The target is a peptidase C39-like domain-containing protein from Bacillales. The site the antibody Fv occupies is mostly helical, with adjoining loops and one strand residue.

Target sequence: MGLIESFRGKSQYDPDIDPAQQNSACGPVTAYTMIGHLLGACPMSVSDLYRSFGGTPLGLSVRKFIKGASRLLGNGWTVRRCSLDELKEEVIAGRPVAAKFDKWFSFRWFGNYTFAYHWVPVVGFSEENGDTILIVHDNGGRGRPSRIRRVSHSRNRPILTFVRMTPAH

Starting Fv: VH: QVQLVQSGAEVKKPGASVKVSCKASGYDFRYLTIHWVRQAPGQGLEWMGWILPLIGRTNYAQKVQGRVTMTADTSTSTAYMDLRSLRSDDTAVYYCAREDPDYGFLVWGQGTTVTVSS VL: DIVMTQTPLSLSVTPGQPASISCKSSQSLINDENINDLYWYLQKPGQPPQLLIYEGSNRFSGVPDRFSGSGSGTDFTLKISRVEAEDVGIYYCMQSLQDPYTFGQGTKVEIK

A model of the two together, with the target as the first chain:
Amino acid sequence: MGLIESFRGKSQYDPDIDPAQQNSACGPVTAYTMIGHLLGACPMSVSDLYRSFGGTPLGLSVRKFIKGASRLLGNGWTVRRCSLDELKEEVIAGRPVAAKFDKWFSFRWFGNYTFAYHWVPVVGFSEENGDTILIVHDNGGRGRPSRIRRVSHSRNRPILTFVRMTPAH
Amino acid sequence: QVQLVQSGAEVKKPGASVKVSCKASGYDFRYLTIHWVRQAPGQGLEWMGWILPLIGRTNYAQKVQGRVTMTADTSTSTAYMDLRSLRSDDTAVYYCAREDPDYGFLVWGQGTTVTVSS
Amino acid sequence: DIVMTQTPLSLSVTPGQPASISCKSSQSLINDENINDLYWYLQKPGQPPQLLIYEGSNRFSGVPDRFSGSGSGTDFTLKISRVEAEDVGIYYCMQSLQDPYTFGQGTKVEIK
């Protein structure tokens, strides 16, 4: 059981985000909120992150997310894929973990997944009936702020990738 | 048309400093890293580091750490590489290159020859 | 640091004949997307390097189809099916998986 209570979510449809980017800004928003939590403030806007990480209308790849976040955070941080167990360690330490859902480019099209393609920050977890429940801040909607959602790990495991941002030493 | 245009050749004595400029045009300079790569006469390519112009974040190769400063002026779209305490083995052609998120070092400057001799 | 080792360091090729250049890395270059962060550049005499191959095997736009990249992980090959006079120069492989970016030593290709 873990929860980062102080985490501030953000809608990818907030008015400060370039309208041309909003429909594909979930990766940049996820990075923005995580880095903001880790550093106290993110040094780039969501729209700047979108441009700098190489976002497109098709989204943001894990590779681009990792490289962009690593450069933004600098040498004091390690950004890399992580396991579910590592995710739990990060959350207990007070650090969010990025989760990417991607049934399209994982070629696992036939399952009952919570999201088909999406980036969200994981800010908590609980263990329930042999499953880990991920507690995420969603990326909002048009006219709707970011809110807490509960997402089954086992239901989504085939399409999930986790990325952690961890102090290097 | 994307271009990187570098400052002219420099001749320096050991112990001096050199500052090479790299002026960008044809794209938004702020968002993509500029890398510096040097090539000693008859030798291969050696990566020196990068700068992200929007926030001034840098990372330097260990071999030049402590002697190099990379900066960027977003108002003039110009990156700079300042190398101090020059030695004869710093004699090289210095290139700036823009990293593309998909294609690596797609655009290079023409190179700046720095000669360090007594 | 990831060490990149090219072989051979020099090639002398009869025009129209094939050339093959090996690049080996000290560790796997496969990134978190299962793509190789490996690039091939050609530096023609008196010019800066130019991109030929990105991500191990993809030809950049405008690069002739006589150039091909192959391999994965730690072992990569650049092939030129029929060497032409304009192919003269030094070929470098580079990794961008992690800082510091590192290059192979270069392979000089000359016409006999």
């Amino acid at each position: 059981m873990g929860l980062i209570e102080s985490f501030r979510g953000k809608s990818q449809y907030d008015p400060d985000i370039d309208p041309a980017q909003q429909n594909s800004a979930c990766g940049p928003v996820t990075a923005y909120t995580m880095i903001g939590h880790l550093l106290g403030a993110c040094p780039m806007s969501v729209s700047d992150l979108y441009r700098s990480f190489g976002g497109t209308p098709l989204g943001l790849s894990v590779r681009k997310f990792i490289k962009g976040a690593s450069r933004l955070l600098g040498n004091g941080w390690t950004v890399r894929r992580c396991s579910l167990d590592e995710l739990k360690e990060e959350v207990i330490a007070g650090r969010p973990v990025a989760a990417k859902f991607d049934k399209w480019f994982s070629f696992r099209w036939f399952g009952n997944y919570t999201f088909a393609y999406h980036w969200v920050p994981v800010v908590g977890f609980s263990e329930e009936n042999g499953d880990t429940i991920l507690i995420v801040h969603d990326n909002g909607g048009r006219g709707r702020p970011s809110r807490i959602r509960r997402v089954s790990h086992s239901r989504n495991r085939p399409i999930l990738t986790f990325v952690r941002m961890t102090p290097a030493h | 048309q994307v271009q990187l245009v570098q400052s002219g050749a420099e001749v320096k004595k050991p112990g001096a400093s050199v500052k090479v400029s790299c002026k960008a045009s044809g794209y938004d300079f702020r968002y993509l890293t500029i890398h510096w790569v040097r090539q000693a006469p008859g030798q291969g390519l050696e990566w020196m580091g990068w700068i992200l112009p929007l926030i001034g974040r840098t990372n330097y190769a260990q071999k030049v750490q402590g002697r190099v400063t990379m900066t960027a002026d977003t108002s003039t779209s110009t990156a700079y590489m300042d190398l101090r305490s020059l030695r004869s083995d710093d004699t090289a052609v210095y290139y700036c290159a823009r990293e593309d998120p998909d294609y690596g070092f797609l655009v290079w400057g023409q190179g700046t020859t720095v000669t360090v001799s007594s | 640091d990831i060490v990149m080792t090219q072989t051979p360091l020099s090639l002398s090729v009869t025009p129209g004949q094939p050339a093959s250049i090996s690049c080996k890395s000290s560790q796997s270059l496969i990134n978190d997307e299962n793509i190789n962060d490996l690039y091939w550049y050609l530096q023609k005499p008196g010019q800066p390097p130019q991109l030929l191959i990105y991500e191990g095997s993809n030809r950049f736009s405008g690069v002739p189809d006589r150039f091909s990249g192959s391999g994965s992980g730690t072992d990569f090959t650049l092939k030129i099916s029929r060497v032409e006079a304009e192919d003269v120069g030094i070929y470098y492989c580079m990794q961008s998986l992690q800082d510091p970016y590192t290059f192979g030593q270069g392979t000089k290709v000359e016409i006999k």

Numbering is sequential along each chain; antibody residues are marked VH or VL, and unmarked residues belong to the target. Every verdict on binding, like every structure here, is computed rather than measured.

## Step 1

Q: VL D37 forms a salt bridge with R63. What does VL D37K do?

A: Computed binding drops sharply, and the complex cannot be modelled reliably. Placing a positive charge beside R63 probably turns attraction into repulsion.

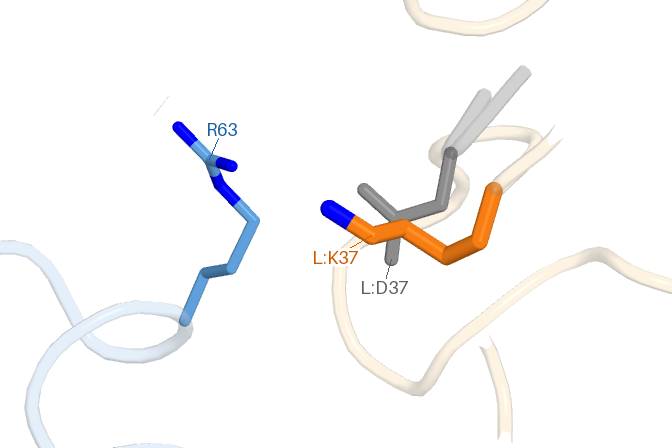
VL D37K beside R63, with the old side chain gray, the new one orange and target residues blue. Dashes in these pictures mark polar contacts in a single prediction; only those that persist from model to model count as bonds in the text.

## Step 2

Q: VL D32 rests against I66 and R81. How does VL D32E fare?

A: It ranks higher and becomes the best design so far. Glutamate keeps both contacts and adds a salt bridge with R63, probably thanks to its longer reach.

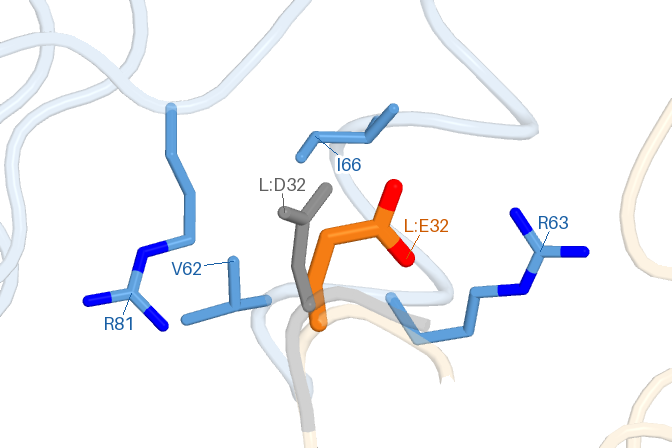
VL D32E with V62, R63, I66 and R81.

## Step 3

Q: VH R57 hydrogen-bonds to the backbone of R71 and L72 and touches G74. What follows from VH R57W?

A: The mutation is predicted to impair binding. Tryptophan lies against L72 but makes neither hydrogen bond, suggesting that this exposed backbone prefers arginine's flexible donors.

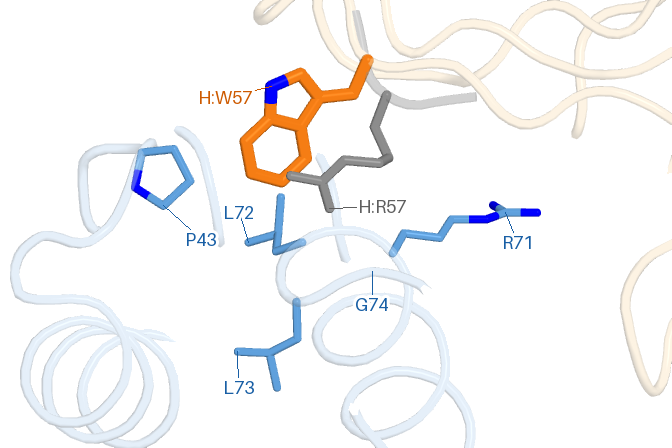
VH R57W near R71, L72 and G74.

## Step 4

Q: VH Y31 contacts D48, R51 and S52; VL E32 contacts R63, I66 and R81; the VL L97 backbone bonds to R63. What happens with VH Y31E, VL E32Q and VL L97Q together?

A: The variant ranks lower. VH E31 pairs with R51 but sits near the like-charged D48, VL Q32 retains only R81, and VL Q97 makes no lasting contact. Any of these could contribute.

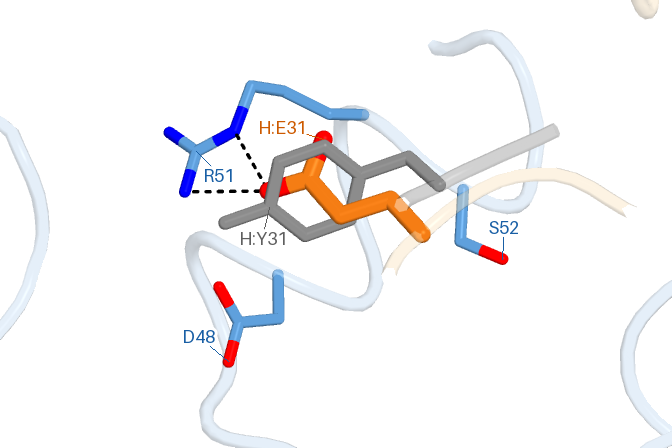
VH Y31E with D48, R51 and S52.

## Step 5

Q: VH P101 sits against G54. How does VH P101V compare?

A: It ranks far worse. Valine touches both G54 and K64, so the contacts do not explain the loss. Proline's rigid ring may hold CDR-H3 in shape.

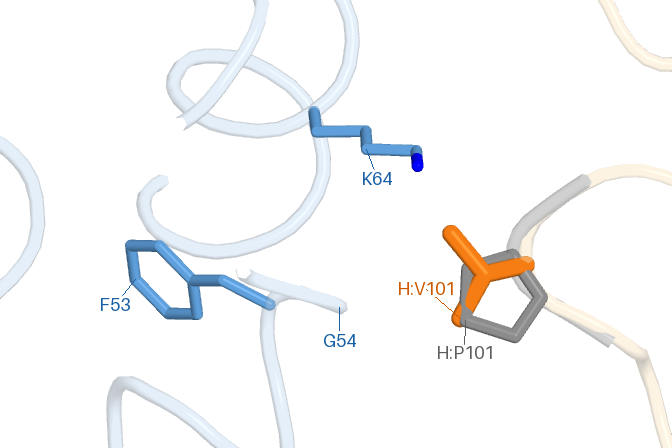
VH P101V near F53, G54 and K64.

## Step 6

Q: VH L32 grazes R51 and S52, VH P101 meets G54, and VL E33 lies along S61, V62 and R63. What do VH L32Q, VH P101R and VL E33Y do together?

A: Computed binding falls steeply, leaving no dependable model of the contacts. Losing the proline is a plausible cause, given step 5, but the three effects cannot be separated.

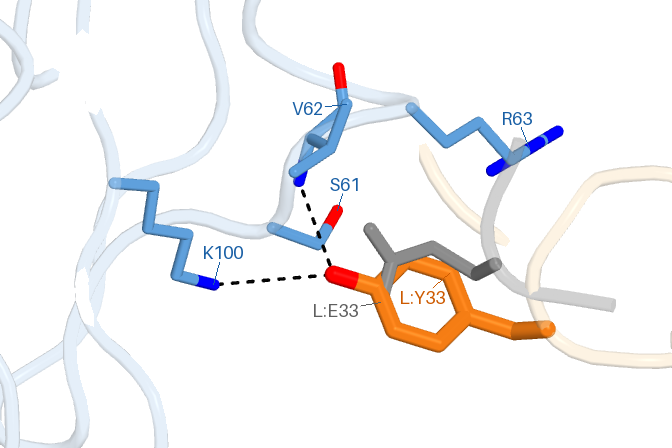
VL E33Y near S61, V62 and R63.

## Step 7

Q: VL Y101 hydrogen-bonds to K67 and R71. What is the effect of VL Y101F?

A: It is predicted to destabilize the complex greatly. Phenylalanine only brushes R71, and although VL D99 gains a salt bridge there, that apparently cannot replace the hydroxyl's bonds.

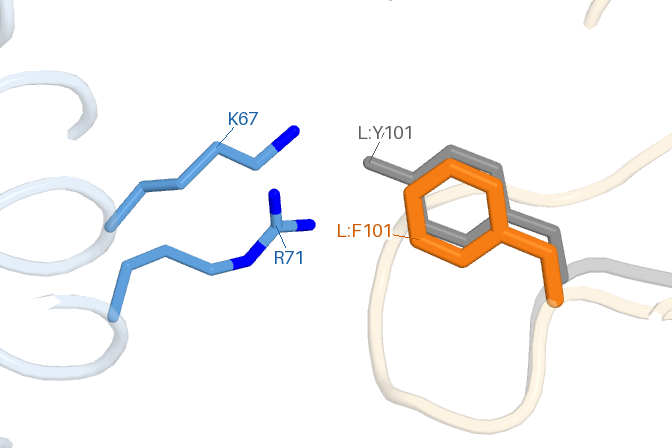
VL Y101F with K67 and R71.

## Step 8

Q: VL E33 touches S61, V62 and R63, bonding to the V62 backbone. Where does VL E33D rank?

A: It ranks better and is carried forward. Aspartate hydrogen-bonds to S61 and the backbone of V62 and R63. The shorter acid probably fits the start of this helix, where backbone NH groups need partners.

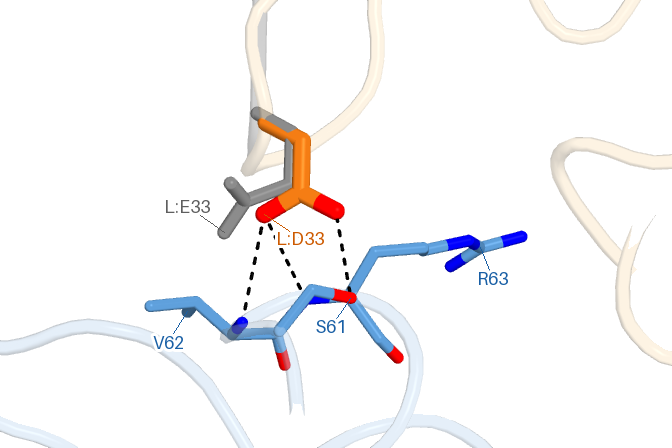
VL E33D with S61, V62 and R63.

## Step 9

Q: VL N31 leans on R63. What does VL N31E change?

A: Computed binding goes down. The new glutamate pairs with R81, but neighboring VL E32 loses its R63 salt bridge and its contacts with I66 and R81. The added acid seems to rearrange the loop unfavorably.

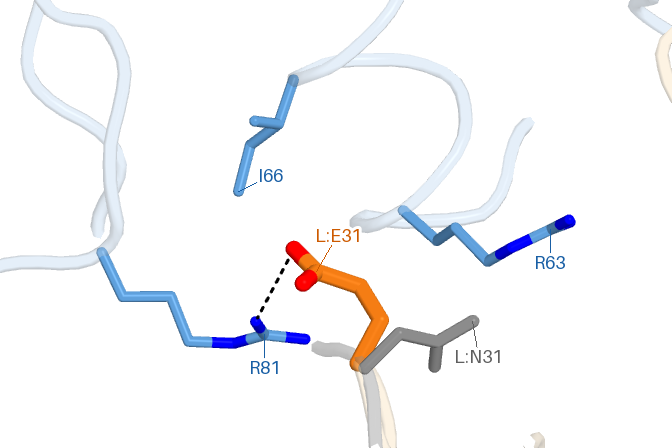
VL N31E near R63, I66 and R81.

## Step 10

Q: VH Y31 hydrogen-bonds to D48, VH L54 touches M44 and D48, and the VL L97 backbone bonds to R63. How do VH Y31F, VH L54F and VL L97I fare together?

A: The ranking is about the same, and they are not kept. Both phenylalanines meet M44, while those two hydrogen bonds disappear. Nonpolar gains may offset polar losses.

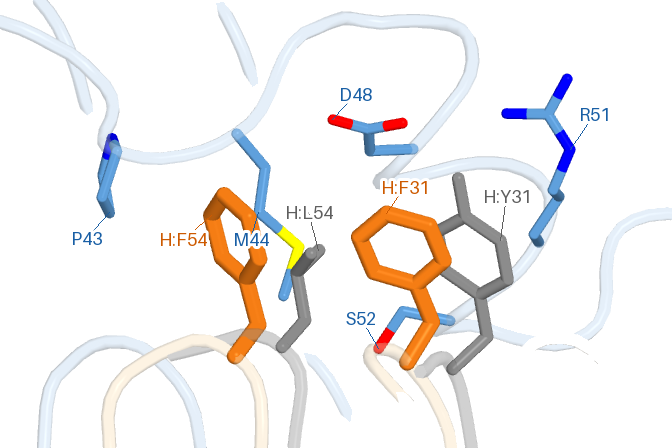
VH Y31F and VH L54F near M44, D48, R51 and S52.

## Step 11

Q: VL D33 bonds to S61 and the backbone of V62 and R63. What happens with VL D33G?

A: The design ranks worse. Glycine scarcely reaches R63, and VL E32 loses its salt bridge. With no side chain to accept hydrogen bonds, the loop probably loses an anchor.

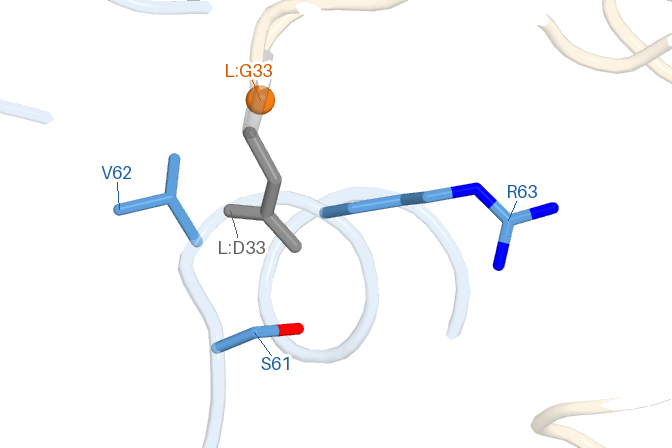
VL D33G with S61, V62 and R63.

## Step 12

Q: VL D37 pairs with R63. How does VL D37E compare?

A: Computed binding holds level, and aspartate stays. The salt bridge survives, suggesting that charge matters more here than length.

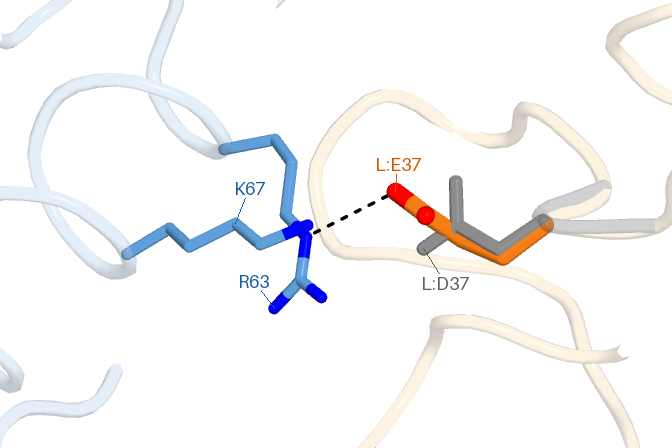
VL D37E near R63 and K67.

## Step 13

Q: VL E32 pairs with R63 and touches V62, I66 and R81. What does VL E32Q do alone?

A: The ranking hardly moves, so glutamate remains. Glutamine loses the salt bridge, keeps the other three contacts and bonds to R81 through its own backbone. With VL D33 present, this charge appears dispensable.

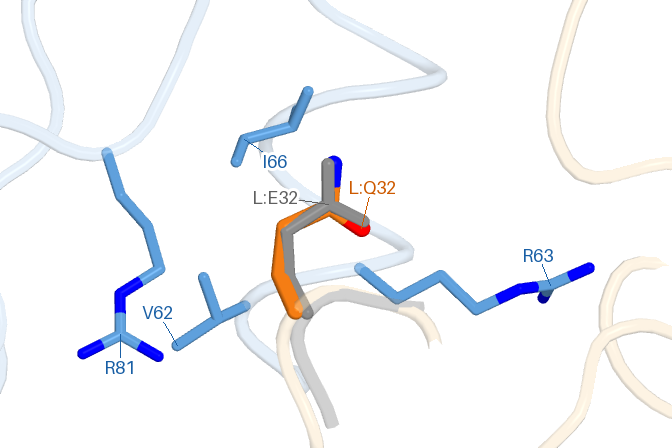
VL E32Q with V62, R63, I66 and R81.

## Step 14

Q: VL N31 lies against R63. What follows from VL N31W?

A: It is predicted to impair binding. Tryptophan also reaches I66, but the salt bridges from VL E32 to R63 and VH E99 to K67 vanish. Its bulk likely disturbs these pairings.

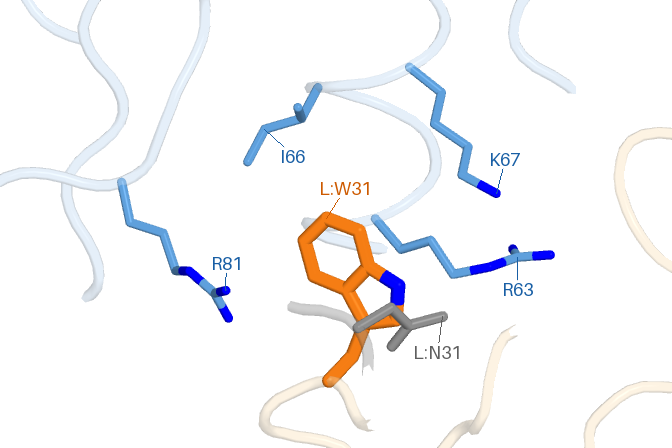
VL N31W near R63, I66, K67 and R81.

## Step 15

Q: VH Y31 contacts D48, R51 and S52; VH L54 touches M44 and D48; VH F105 has no lasting target contact. What do VH Y31V, VH L54Y and VH F105L do together?

A: Computed binding goes up, making this the best design so far. VH Y54 takes over the hydrogen bond to D48, while VH V31 keeps the packing. Salt bridges form from VH D28 to R51 and VH R30 to D48, though each also nears a like charge. The smaller valine may let CDR-H1 approach, but no single mutation can be credited.

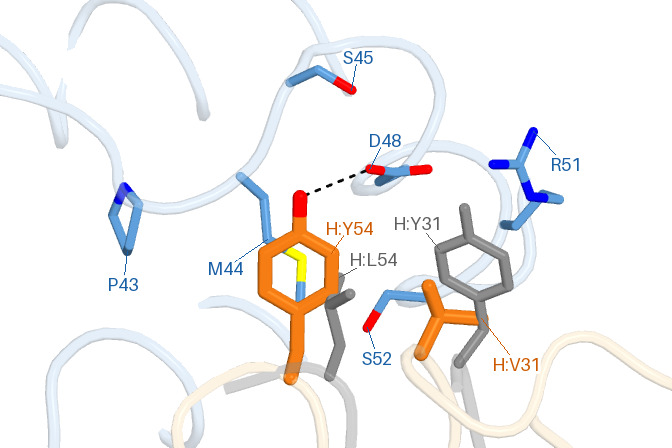
VH Y31V and VH L54Y near M44, D48, R51 and S52.

## Step 16

Q: VH D102 forms a salt bridge with K64. Where does VH D102E rank?

A: It ranks about level and is not adopted. The bridge persists, presumably because the flexible lysine accommodates either acid.

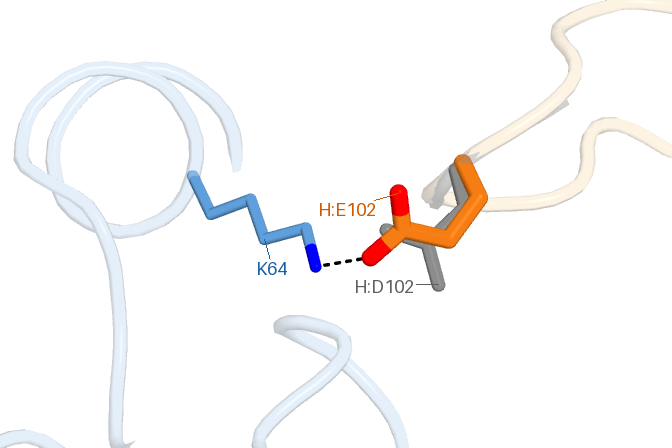
VH D102E beside K64.

## Step 17

Q: VH Y54 touches M44 and bonds to D48; VL E32 contacts R63, I66 and R81; VL D37 pairs with R63. What is the joint effect of VH Y54L, VL E32D and VL D37E?

A: Computed binding is essentially unchanged, and the best design so far stands. VH L54 loses D48, while both VL acids keep their contacts. The tyrosine's hydrogen bond may be optional, though compensation among the mutations is possible.

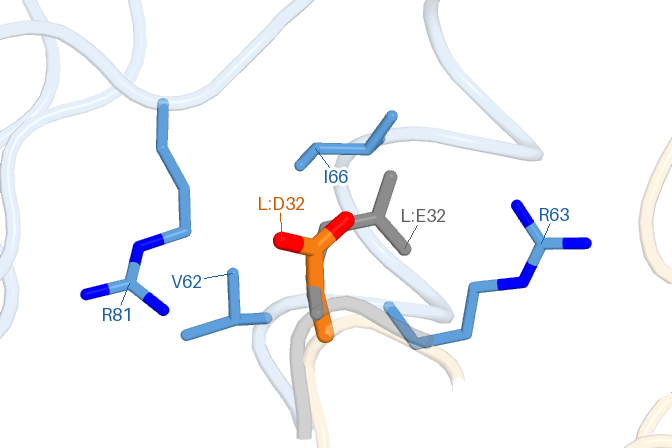
VL E32D with V62, R63, I66 and R81.

## The resulting design

The best design overall comes from step 15 and ranks far better than the start. It carries VH Y31V, VH L54Y, VH F105L, VL D32E and VL E33D.

Final Fv: VH: QVQLVQSGAEVKKPGASVKVSCKASGYDFRVLTIHWVRQAPGQGLEWMGWILPYIGRTNYAQKVQGRVTMTADTSTSTAYMDLRSLRSDDTAVYYCAREDPDYGLLVWGQGTTVTVSS VL: DIVMTQTPLSLSVTPGQPASISCKSSQSLINEDNINDLYWYLQKPGQPPQLLIYEGSNRFSGVPDRFSGSGSGTDFTLKISRVEAEDVGIYYCMQSLQDPYTFGQGTKVEIK

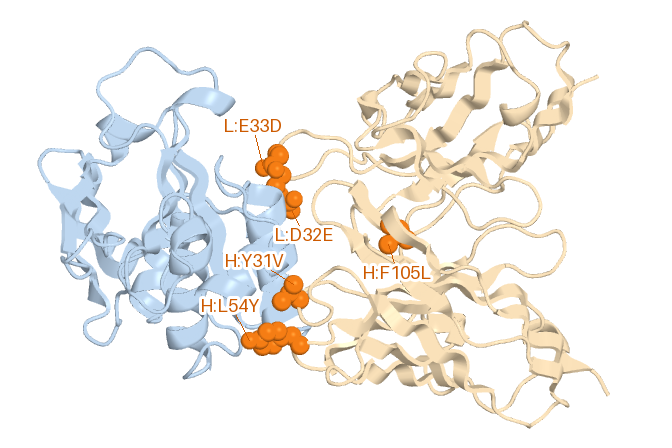
The final complex, with the target pale blue, the Fv pale orange and side chains that differ from the start as orange spheres.

The predictions favor acids facing the target's basic helix: either aspartate or glutamate at VL 37 for R63 and at VH 102 for K64. They prefer aspartate at VL 33 for the helix's start, arginine at VH 57 for its far end, tyrosine at VL 101 for K67 and R71, and proline at VH 101. VH T33, W50 and E99 also engage R71, but are never varied.

VL 32 is more tolerant, as are VH 31 and 54. That VH pair covers M44, D48, R51 and S52 with nonpolar or aromatic side chains, and the best design uses valine and tyrosine, alongside VH L105.

The predictions argue against a positive charge at VL 37, glutamate or tryptophan at VL 31, glycine at VL 33, tryptophan at VH 57, and removing either the VH P101 ring or the VL Y101 hydroxyl.